# Reading a minibinder's interface with a tail assembly chaperone

The target was a tail assembly chaperone, and the binder was a 71-residue minibinder. All structures and binding effects described here were computed, not measured.

Target sequence: MLDVLGDHPEAVEADLIRYYGHAHGPGGPLAAFWRGEITLRLLRVLVEALPPDSATGRAHAGHHWSHVDYAAADTVDLLALLVTQFANAHRDPKKPAAPMPEPGWRPGDPLPDEAEAAAQEKRAKARAAYDRITSQVLPGKG

Starting design: SEEEEAESLAEAKEMIKDFRALLKMGPAYNPDGKLMSKKEKKRVLKKRIIAELEAEGNPALAELIAEVKAL

Structure prediction before any mutation:
């Protein structure tokens, strides 16, 4: 918790004003500390009590995603999976099945350039298969 | 006890981290309403930290208190 005080002082300062400003007199708890009206221990307790969606909490996490954001991302991924499974279950059996979708990006996932290299390889394979098929007038290979 | 000493020492080391963060924070005014310089903020912080550590009454903090005084 107190590593957050040392790492993100601007976020802590803003949050102390936002969440406690009126409770500890003019200028909030930080100003009250300098006036000698509260202890450093109490100031630490107030910082530790800041909610996770505060500027301090977000700066500490390194991202802005809440639990709701993760749940929404999971929902999108599951819907994409269901749509793909439904399409595959109702496809012409002579056509190739659509590939299973990959999960969407989340905080902590690889940088976009790594993901782009993998996507380029997949696109190159898909294009080669398409060109081979269309040059022959298809029955599906599927 | 050794366990009490270890917990108190860990808390004291965290107060040193608070010291650096508080020096970086915006303008600070003393009880007289006068703007404090960075040197004055440092002196006030050292005094406040030393007072809080001494109030714990833990002789294991003596070396850390001396370290803060030397800052």
């Amino acid at each position: 918790m107190l590593d957050v005080l040392g790492d993100h002082p601007e976020a802590v300062e803003a949050d102390l004003i936002r969440y406690y400003g009126h409770a500890h007199g003019p200028g909030g708890p930080l100003a009250a500390f300098w006036r000698g009206e509260i202890t450093l221990r109490l100031l630490r307790v107030l910082v530790e009590a800041l909610p996770p969606d505060s500027a301090t909490g977000r700066a500490h996490a390194g991202h802005h995603w809440s639990h709701v954001d993760y749940a929404a991302a999971d929902t999108v991924d599951l819907l994409a999976l269901l749509v793909t499974q439904f399409a595959n279950a109702h496809r012409d059996p002579k056509k190739p099945a659509a590939p299973m979708p990959e999960p969407g990006w989340r905080p902590g996932d690889p940088l976009p350039d790594e993901a782009e290299a993998a996507a380029q390889e997949k696109r190159a394979k898909a294009r080669a298969a398409y060109d081979r098929i269309t040059s022959q007038v298809l029955p599906g290979k599927g | 006890s050794e366990e009490e000493e270890a917990e108190s020492l860990a808390e004291a080391k965290e107060m040193i981290k608070d010291f650096r963060a508080l020096l970086k924070m915006g303008p600070a005014y003393n009880p007289d309403g006068k703007l404090m310089s960075k040197k004055e903020k440092k002196r006030v912080l050292k005094k406040r930290i030393i007072a809080e550590l001494e109030a714990e009454g833990n002789p294991a903090l003596a070396e850390l208190i001396a370290e803060v005084k030397a800052l």

The starting design lay against the target with two helices and the loop between them. Its first helix ran along the target's L2, L5, G6 and P9, with binder D18 forming a salt bridge to target R44. The loop and second helix gathered around target W34. Further along, binder R48 and E52 hydrogen-bonded to the target's backbone, at F33 and W34 and at L40 and R41 respectively.

## Candidate 1: L22->V, G26->K, L45->M, E52->I

Binder L22 and L45 both touched target F33, G26 made a backbone hydrogen bond to target E13, and E52 held the target's backbone. Once these edits were introduced, the design became a weaker binder by prediction. It could not be placed reliably, so the cause is unclear, though isoleucine cannot make glutamate's side-chain hydrogen bonds.

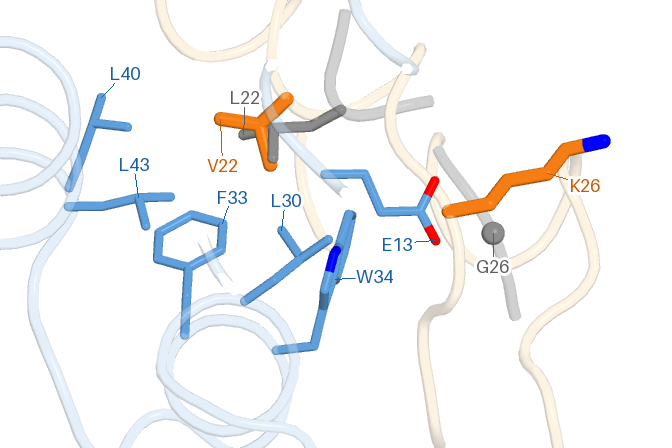
L22->V and G26->K near target E13, F33 and W34, with old side chains gray, new ones orange and target residues blue. Throughout, dashed lines are the polar contacts of just the one model drawn; some don't hold up in repeat predictions, and the text doesn't count them.

## Candidate 2: G26->N, A28->L, K41->F, R48->P

Binder G26 bonded to target E13, A28 and K41 flanked target W34, and R48 bonded to the backbone there. In silico, the edits lowered affinity sharply, leaving no dependable binding geometry. Proline is a natural suspect, since it removes arginine's hydrogen-bond donors and can disrupt a helix.

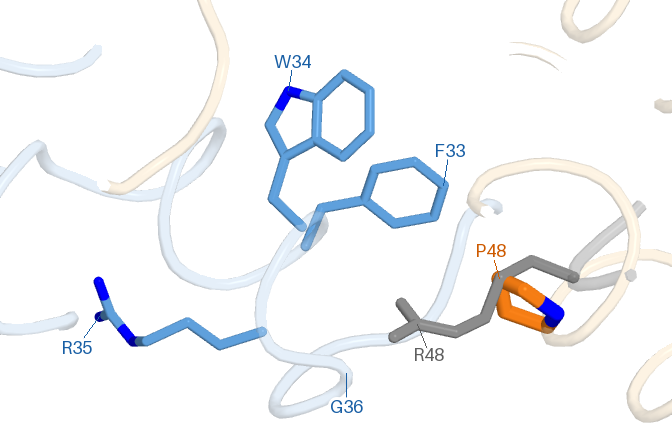
R48->P beside target F33, W34, R35 and G36.

## Candidate 3: D18->L, L22->P

Binder D18 lay against target L5 and L40 and paired with R44, while binder L22 met target F33. When both were replaced, predicted binding was essentially unchanged, and the starting design stayed in the lead. L18 nestled among target L2, L5 and L40, but P22 only grazed target G6. A hydrophobic gain may have offset a loss.

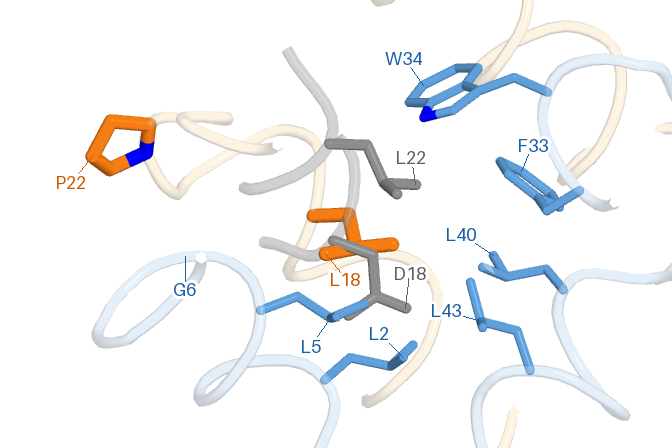
D18->L and L22->P among target L2, L5, G6, F33 and L40.

## Candidate 4: E11->Q, N30->A, P31->F

Binder E11 brushed target R44, N30 brushed target R35, and P31 rested on that same R35. With these edits in place, the design became a weaker binder in the model. Neither A30 nor F31 kept a steady contact, and Q11 only skimmed target R41. Losing the loop's hold on R35 may have contributed.

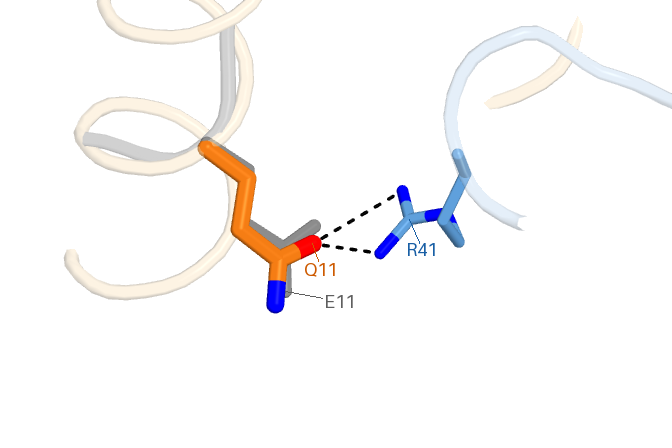
E11->Q near target R41, with the old binder laid onto the new pose.

## Candidate 5: N30->E, R48->D

Binder N30 lay at the edge of target R35, and R48 bonded to the backbone of target F33 and W34. The pair was computed to lower affinity greatly, and no trustworthy complex emerged. Short, negative aspartate seems a poor substitute for a long side chain that can donate hydrogen bonds to backbone carbonyls.

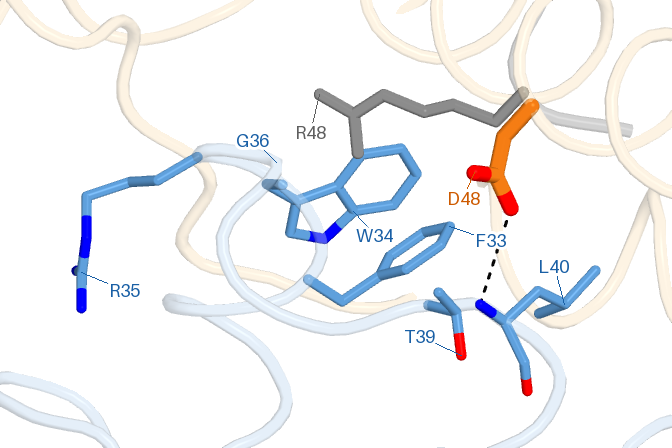
R48->D near target F33, W34, T39 and L40.

## Candidate 6: E11->A, A28->V, Y29->D, L45->H

Binder E11 grazed target R44, Y29 grazed target W34 and R35, and A28 and L45 sat against W34. When these edits went in, predicted binding was greatly weakened and the binder's position became uncertain. Placing the more polar aspartate and histidine around an aromatic patch could have been costly.

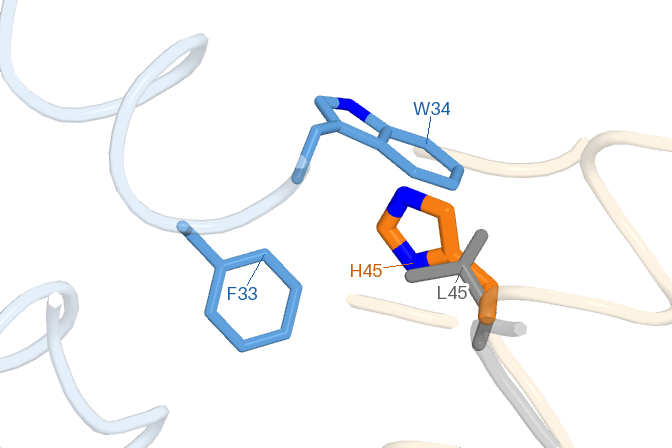
L45->H beside target F33 and W34.

## Candidate 7: E11->I, K24->I, I49->Y

Binder E11 lightly touched target R44, K24 lay on target P9, and I49 met target L40. Once edited, the design was predicted to be neither tighter nor weaker, and it was not adopted. Y49 still reached L40, while the new isoleucines made only glancing contact. Binder D18 lost its salt bridge, and R48 traded a backbone bond at target W34 for one at I38.

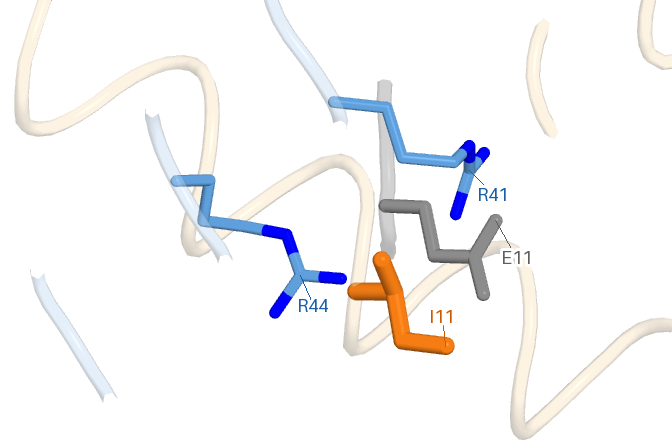
E11->I near target R41 and R44.

## Candidate 8: E14->L, Y29->F, V44->I

Binder E14 touched target L2, Y29 skimmed target W34 and R35, and V44 leaned on W34. In silico, these edits did not appreciably alter affinity, and none was kept. I44 preserved the W34 contact, while L14 and F29 touched the target only faintly. The extra hydrophobicity apparently found little to bury against.

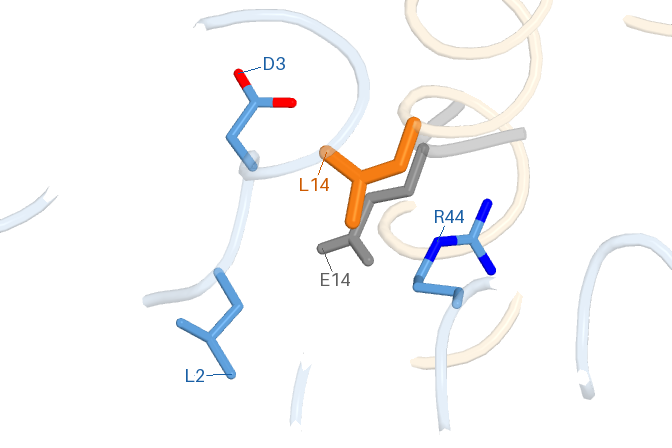
E14->L near target L2, D3 and R44.

## Candidate 9: E14->K, N30->P, M36->E, E52->Q

Binder E14 met target L2, N30 brushed target R35, M36 covered target W34, and E52 gripped the backbone at target L40 and R41. With all four changed, modelled binding weakened and the binder shifted. K14 reached target R44 and P30 reached W34, but E36 and Q52 lost steady contact. Glutamine's disengagement suggests that the charge at binder position 52 mattered.

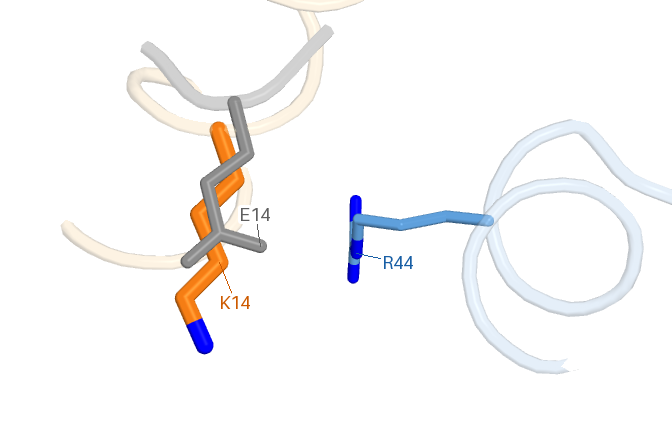
E14->K near target R44, with the old binder laid onto the new pose.

## Candidate 10: K24->N, Y29->W, E52->R

Binder K24 rested on target P9, Y29 grazed target W34 and R35, and E52 bonded to the target's backbone. Once these edits were made, the design became a far weaker binder by prediction, without a credible placement. Arginine would be ill suited to accepting hydrogen bonds from backbone amides, as glutamate probably did.

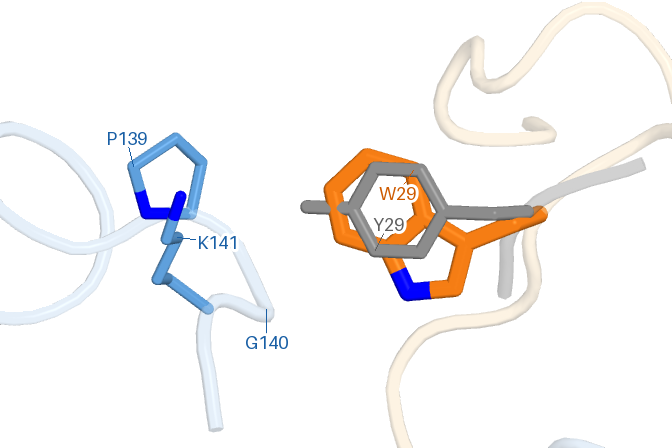
Y29->W with target P139, G140 and K141.

## Candidate 11: K17->V, M25->A

Binder K17 formed a salt bridge with target D3, and M25 spread across target L5, P9, V12 and L30. In silico, the pair raised affinity, making this the best design so far, and both edits were carried forward.

V17 touched target M1, and A25 kept only target L5. Binder G26 lost its bond to target E13, but E11 gained a salt bridge to target R44, and D18 bonded to the backbone of target L2. Smaller side chains may have let the first helix settle differently, though neither edit was tested alone.

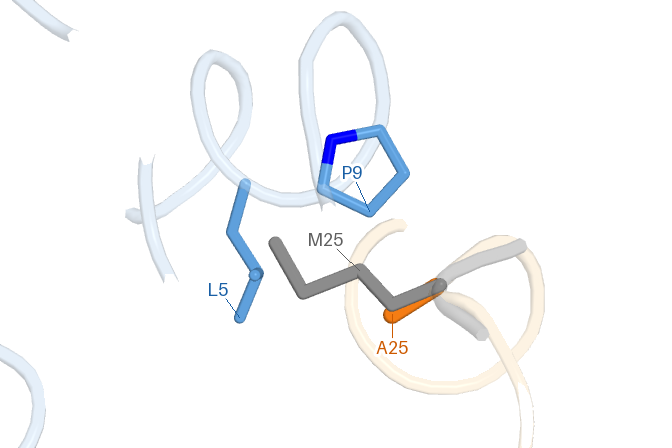
M25->A near target L5 and P9, with the old binder laid onto the new pose.

## Candidate 12: E11->W, E14->Q, Y29->F, R48->F

Binder E11 now paired with target R41 and R44, and E14 with R44. Binder Y29 brushed target W34, and R48 retained its backbone bonds. When these edits entered the best design so far, predicted binding weakened severely, with no reliable pose. Removing the salt bridges and R48's donors together probably left too little polar anchoring.

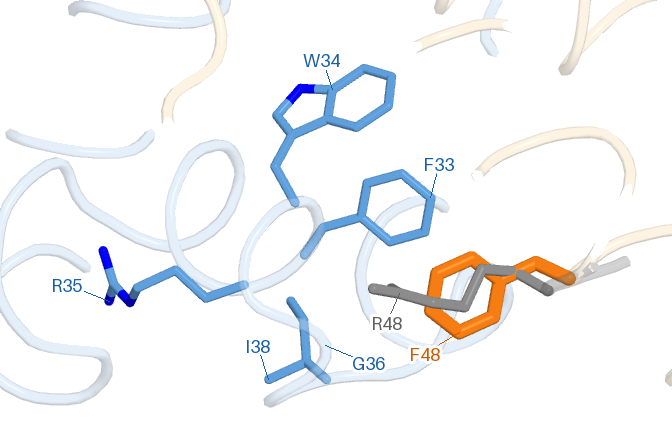
R48->F beside target F33, W34 and I38.

## Candidate 13: L22->K, K24->V, G26->S, I49->T

Binder L22 sat among target L2, L5, F33 and W34, and K24 paired with target D7. Binder G26 grazed target P9, and I49 touched target L40. Once edited, the design became a much weaker binder in the model and adopted a different pose. K22 left the aromatics for target L2, D3 and L5, V24 disengaged, S26 met P9, and T49 only skimmed L40. A charge in that hydrophobic hollow is one plausible cause.

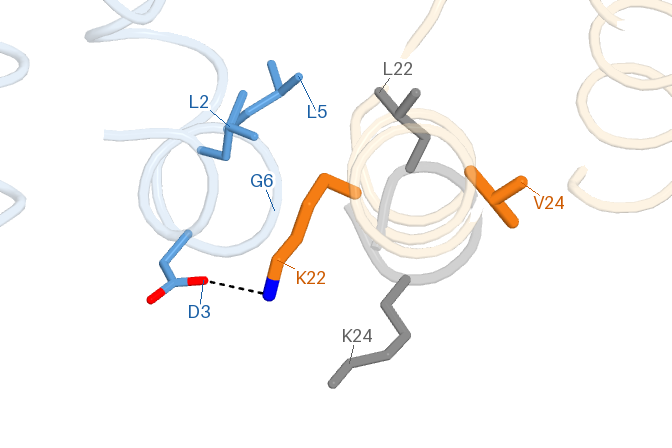
L22->K and K24->V near target L2, D3, L5 and G6, with the old binder laid onto the new pose.

## Candidate 14: G26->I, R48->H

Binder G26 lay lightly against target P9, and R48 bonded to the backbone of target F33 and W34. The edits were computed to lower affinity steeply, and the complex could not be modelled with confidence. Histidine may lack the reach, or branched isoleucine may strain a loop that relied on glycine.

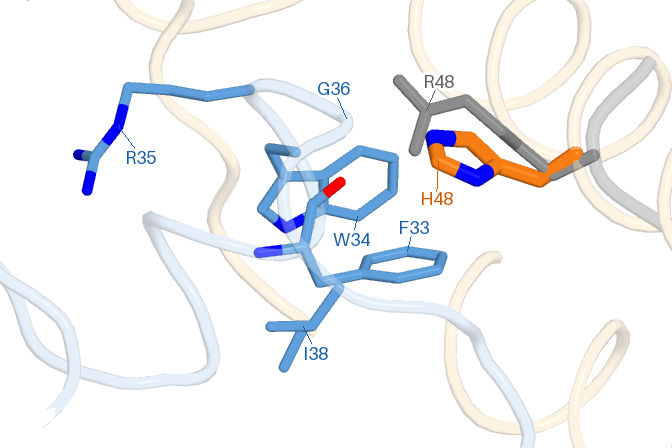
R48->H beside target F33, W34 and I38.

## Candidate 15: A25->F, I49->L

Binder A25 touched target L5, and I49 touched target L40. When both were replaced, predicted binding weakened. F25 reached target L5, P9, E13 and L30, but L49 only grazed L40. Binder L22 lost target L2 and W34, and K24 lost its salt bridge to target D7. As with the original methionine, bulk at position 25 may have come at its neighbors' expense.

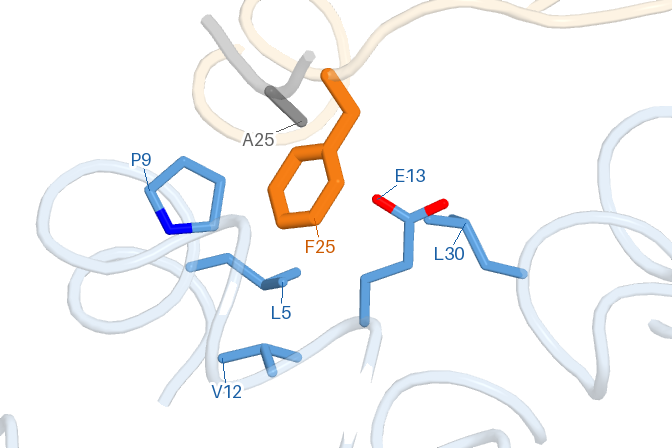
A25->F among target L5, P9, V12, E13 and L30.

## Candidate 16: E11->K, L22->Q, A28->K

Binder E11 paired with target R41 and R44, L22 occupied the hydrophobic hollow, and A28 rested on target W34. With these edits, the design became a far weaker binder by prediction, and its placement was unresolved. Lysine facing arginines, glutamine among nonpolar residues and crowding at W34 could each have contributed.

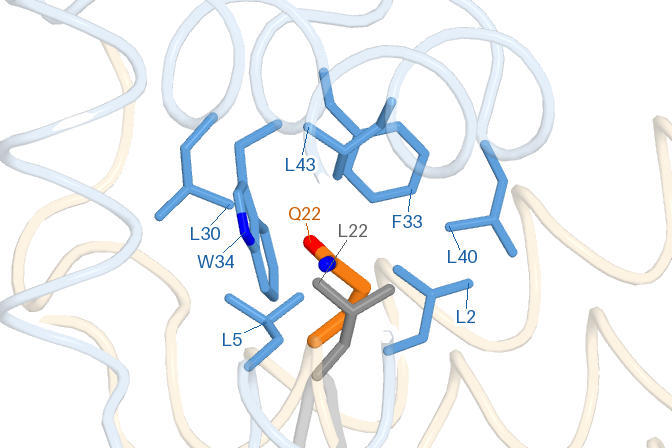
L22->Q among target L2, L5, F33 and W34.

## Candidate 17: D18->L, F19->M, Y29->P

Binder D18 bonded to the backbone of target L2, touched L40 and paired with R44. Binder F19 had no steady contact, and Y29 grazed target W34. In silico, the edits raised affinity, and all three were kept in the new best design so far.

L18 fitted against target L2, L40, L43 and R44, P29 settled onto W34, and M19 stayed off the interface. Better hydrophobic burial probably outweighed the salt bridges to R44 lost by binder positions 14 and 18. Candidate 3 had carried the same leucine, where the accompanying L22->P may have masked a benefit.

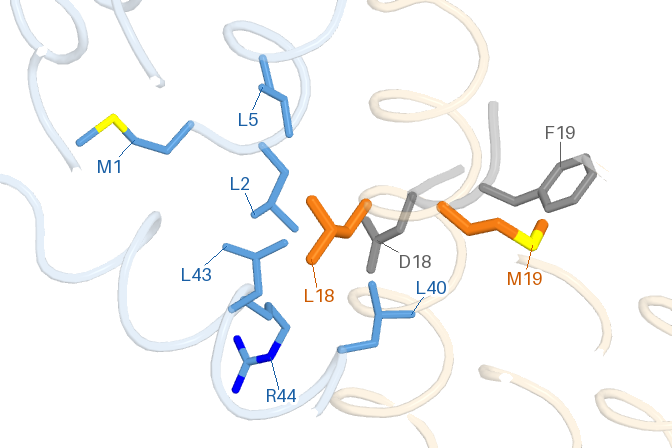
D18->L and F19->M near target L2, L40, L43 and R44.

## Candidate 18: S8->Q, I49->T, E56->D, L71->V

Binder S8 and L71 had no steady target contact, I49 touched target L40, and E56 paired with target R41. When these edits were introduced, predicted binding improved, and all were kept. T49 and D56 preserved the old contacts, and binder E11 nestled closer against R41. Such small changes do not clearly explain the gain. They do suggest that I49->T alone was not what hurt candidate 13.

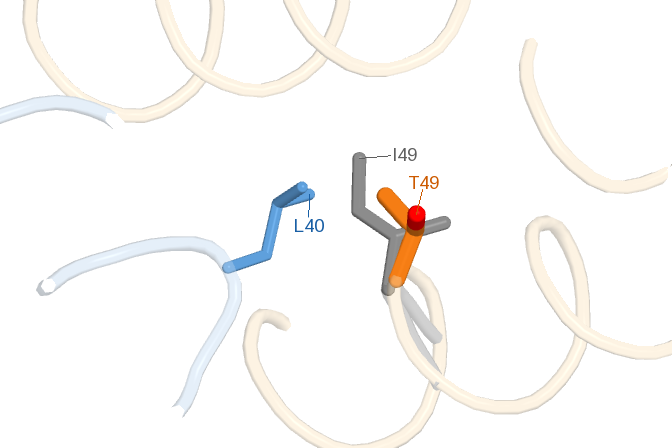
I49->T beside target L40.

## What this target wants from a binder

Candidate 18 was the best design overall, combining its edits with those of candidates 11 and 17. It was predicted to bind far better than the start, with a confidently modelled interface.

Final design: SEEEEAEQLAEAKEMIVLMRALLKAGPAPNPDGKLMSKKEKKRVLKKRTIAELEADGNPALAELIAEVKAV

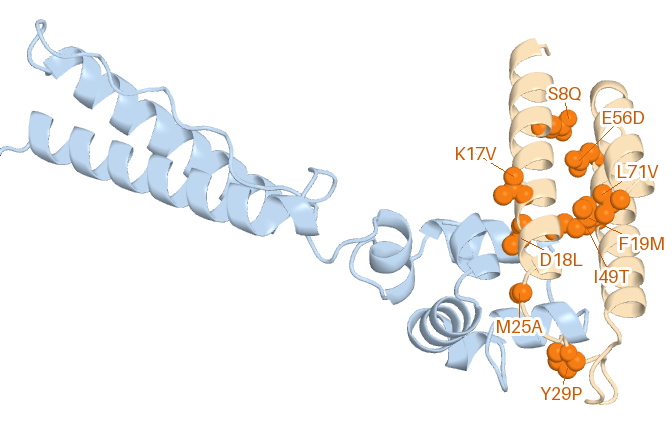
The whole final complex, with the target pale blue, the binder pale orange and side chains that differ from the start as orange spheres.

Every candidate combined edits, so lessons about single positions are inferences. The predictions favor a hydrophobic center, with binder L18 against target L2, L40 and L43, and binder L22 against target L5, F33 and W34. They also favor enclosing W34 with binder A28, P29, M36, K41 and L45. Along the first helix and loop, compact V17 and A25 suited target L2 and P9.

Around that center, the predictions favor keeping binder R48 and E52 for their hydrogen bonds to the target's backbone, since every candidate replacing either fared worse. Acidic side chains at binder positions 11 and 56 complemented target R41, and binder K24 complemented target D7. Position 49 was more forgiving, with isoleucine, tyrosine and threonine each able to reach target L40.

The predictions argue against polar or charged side chains at binder position 22, bulk at 25 or 28, replacing G26, and positive charge facing the target's arginines.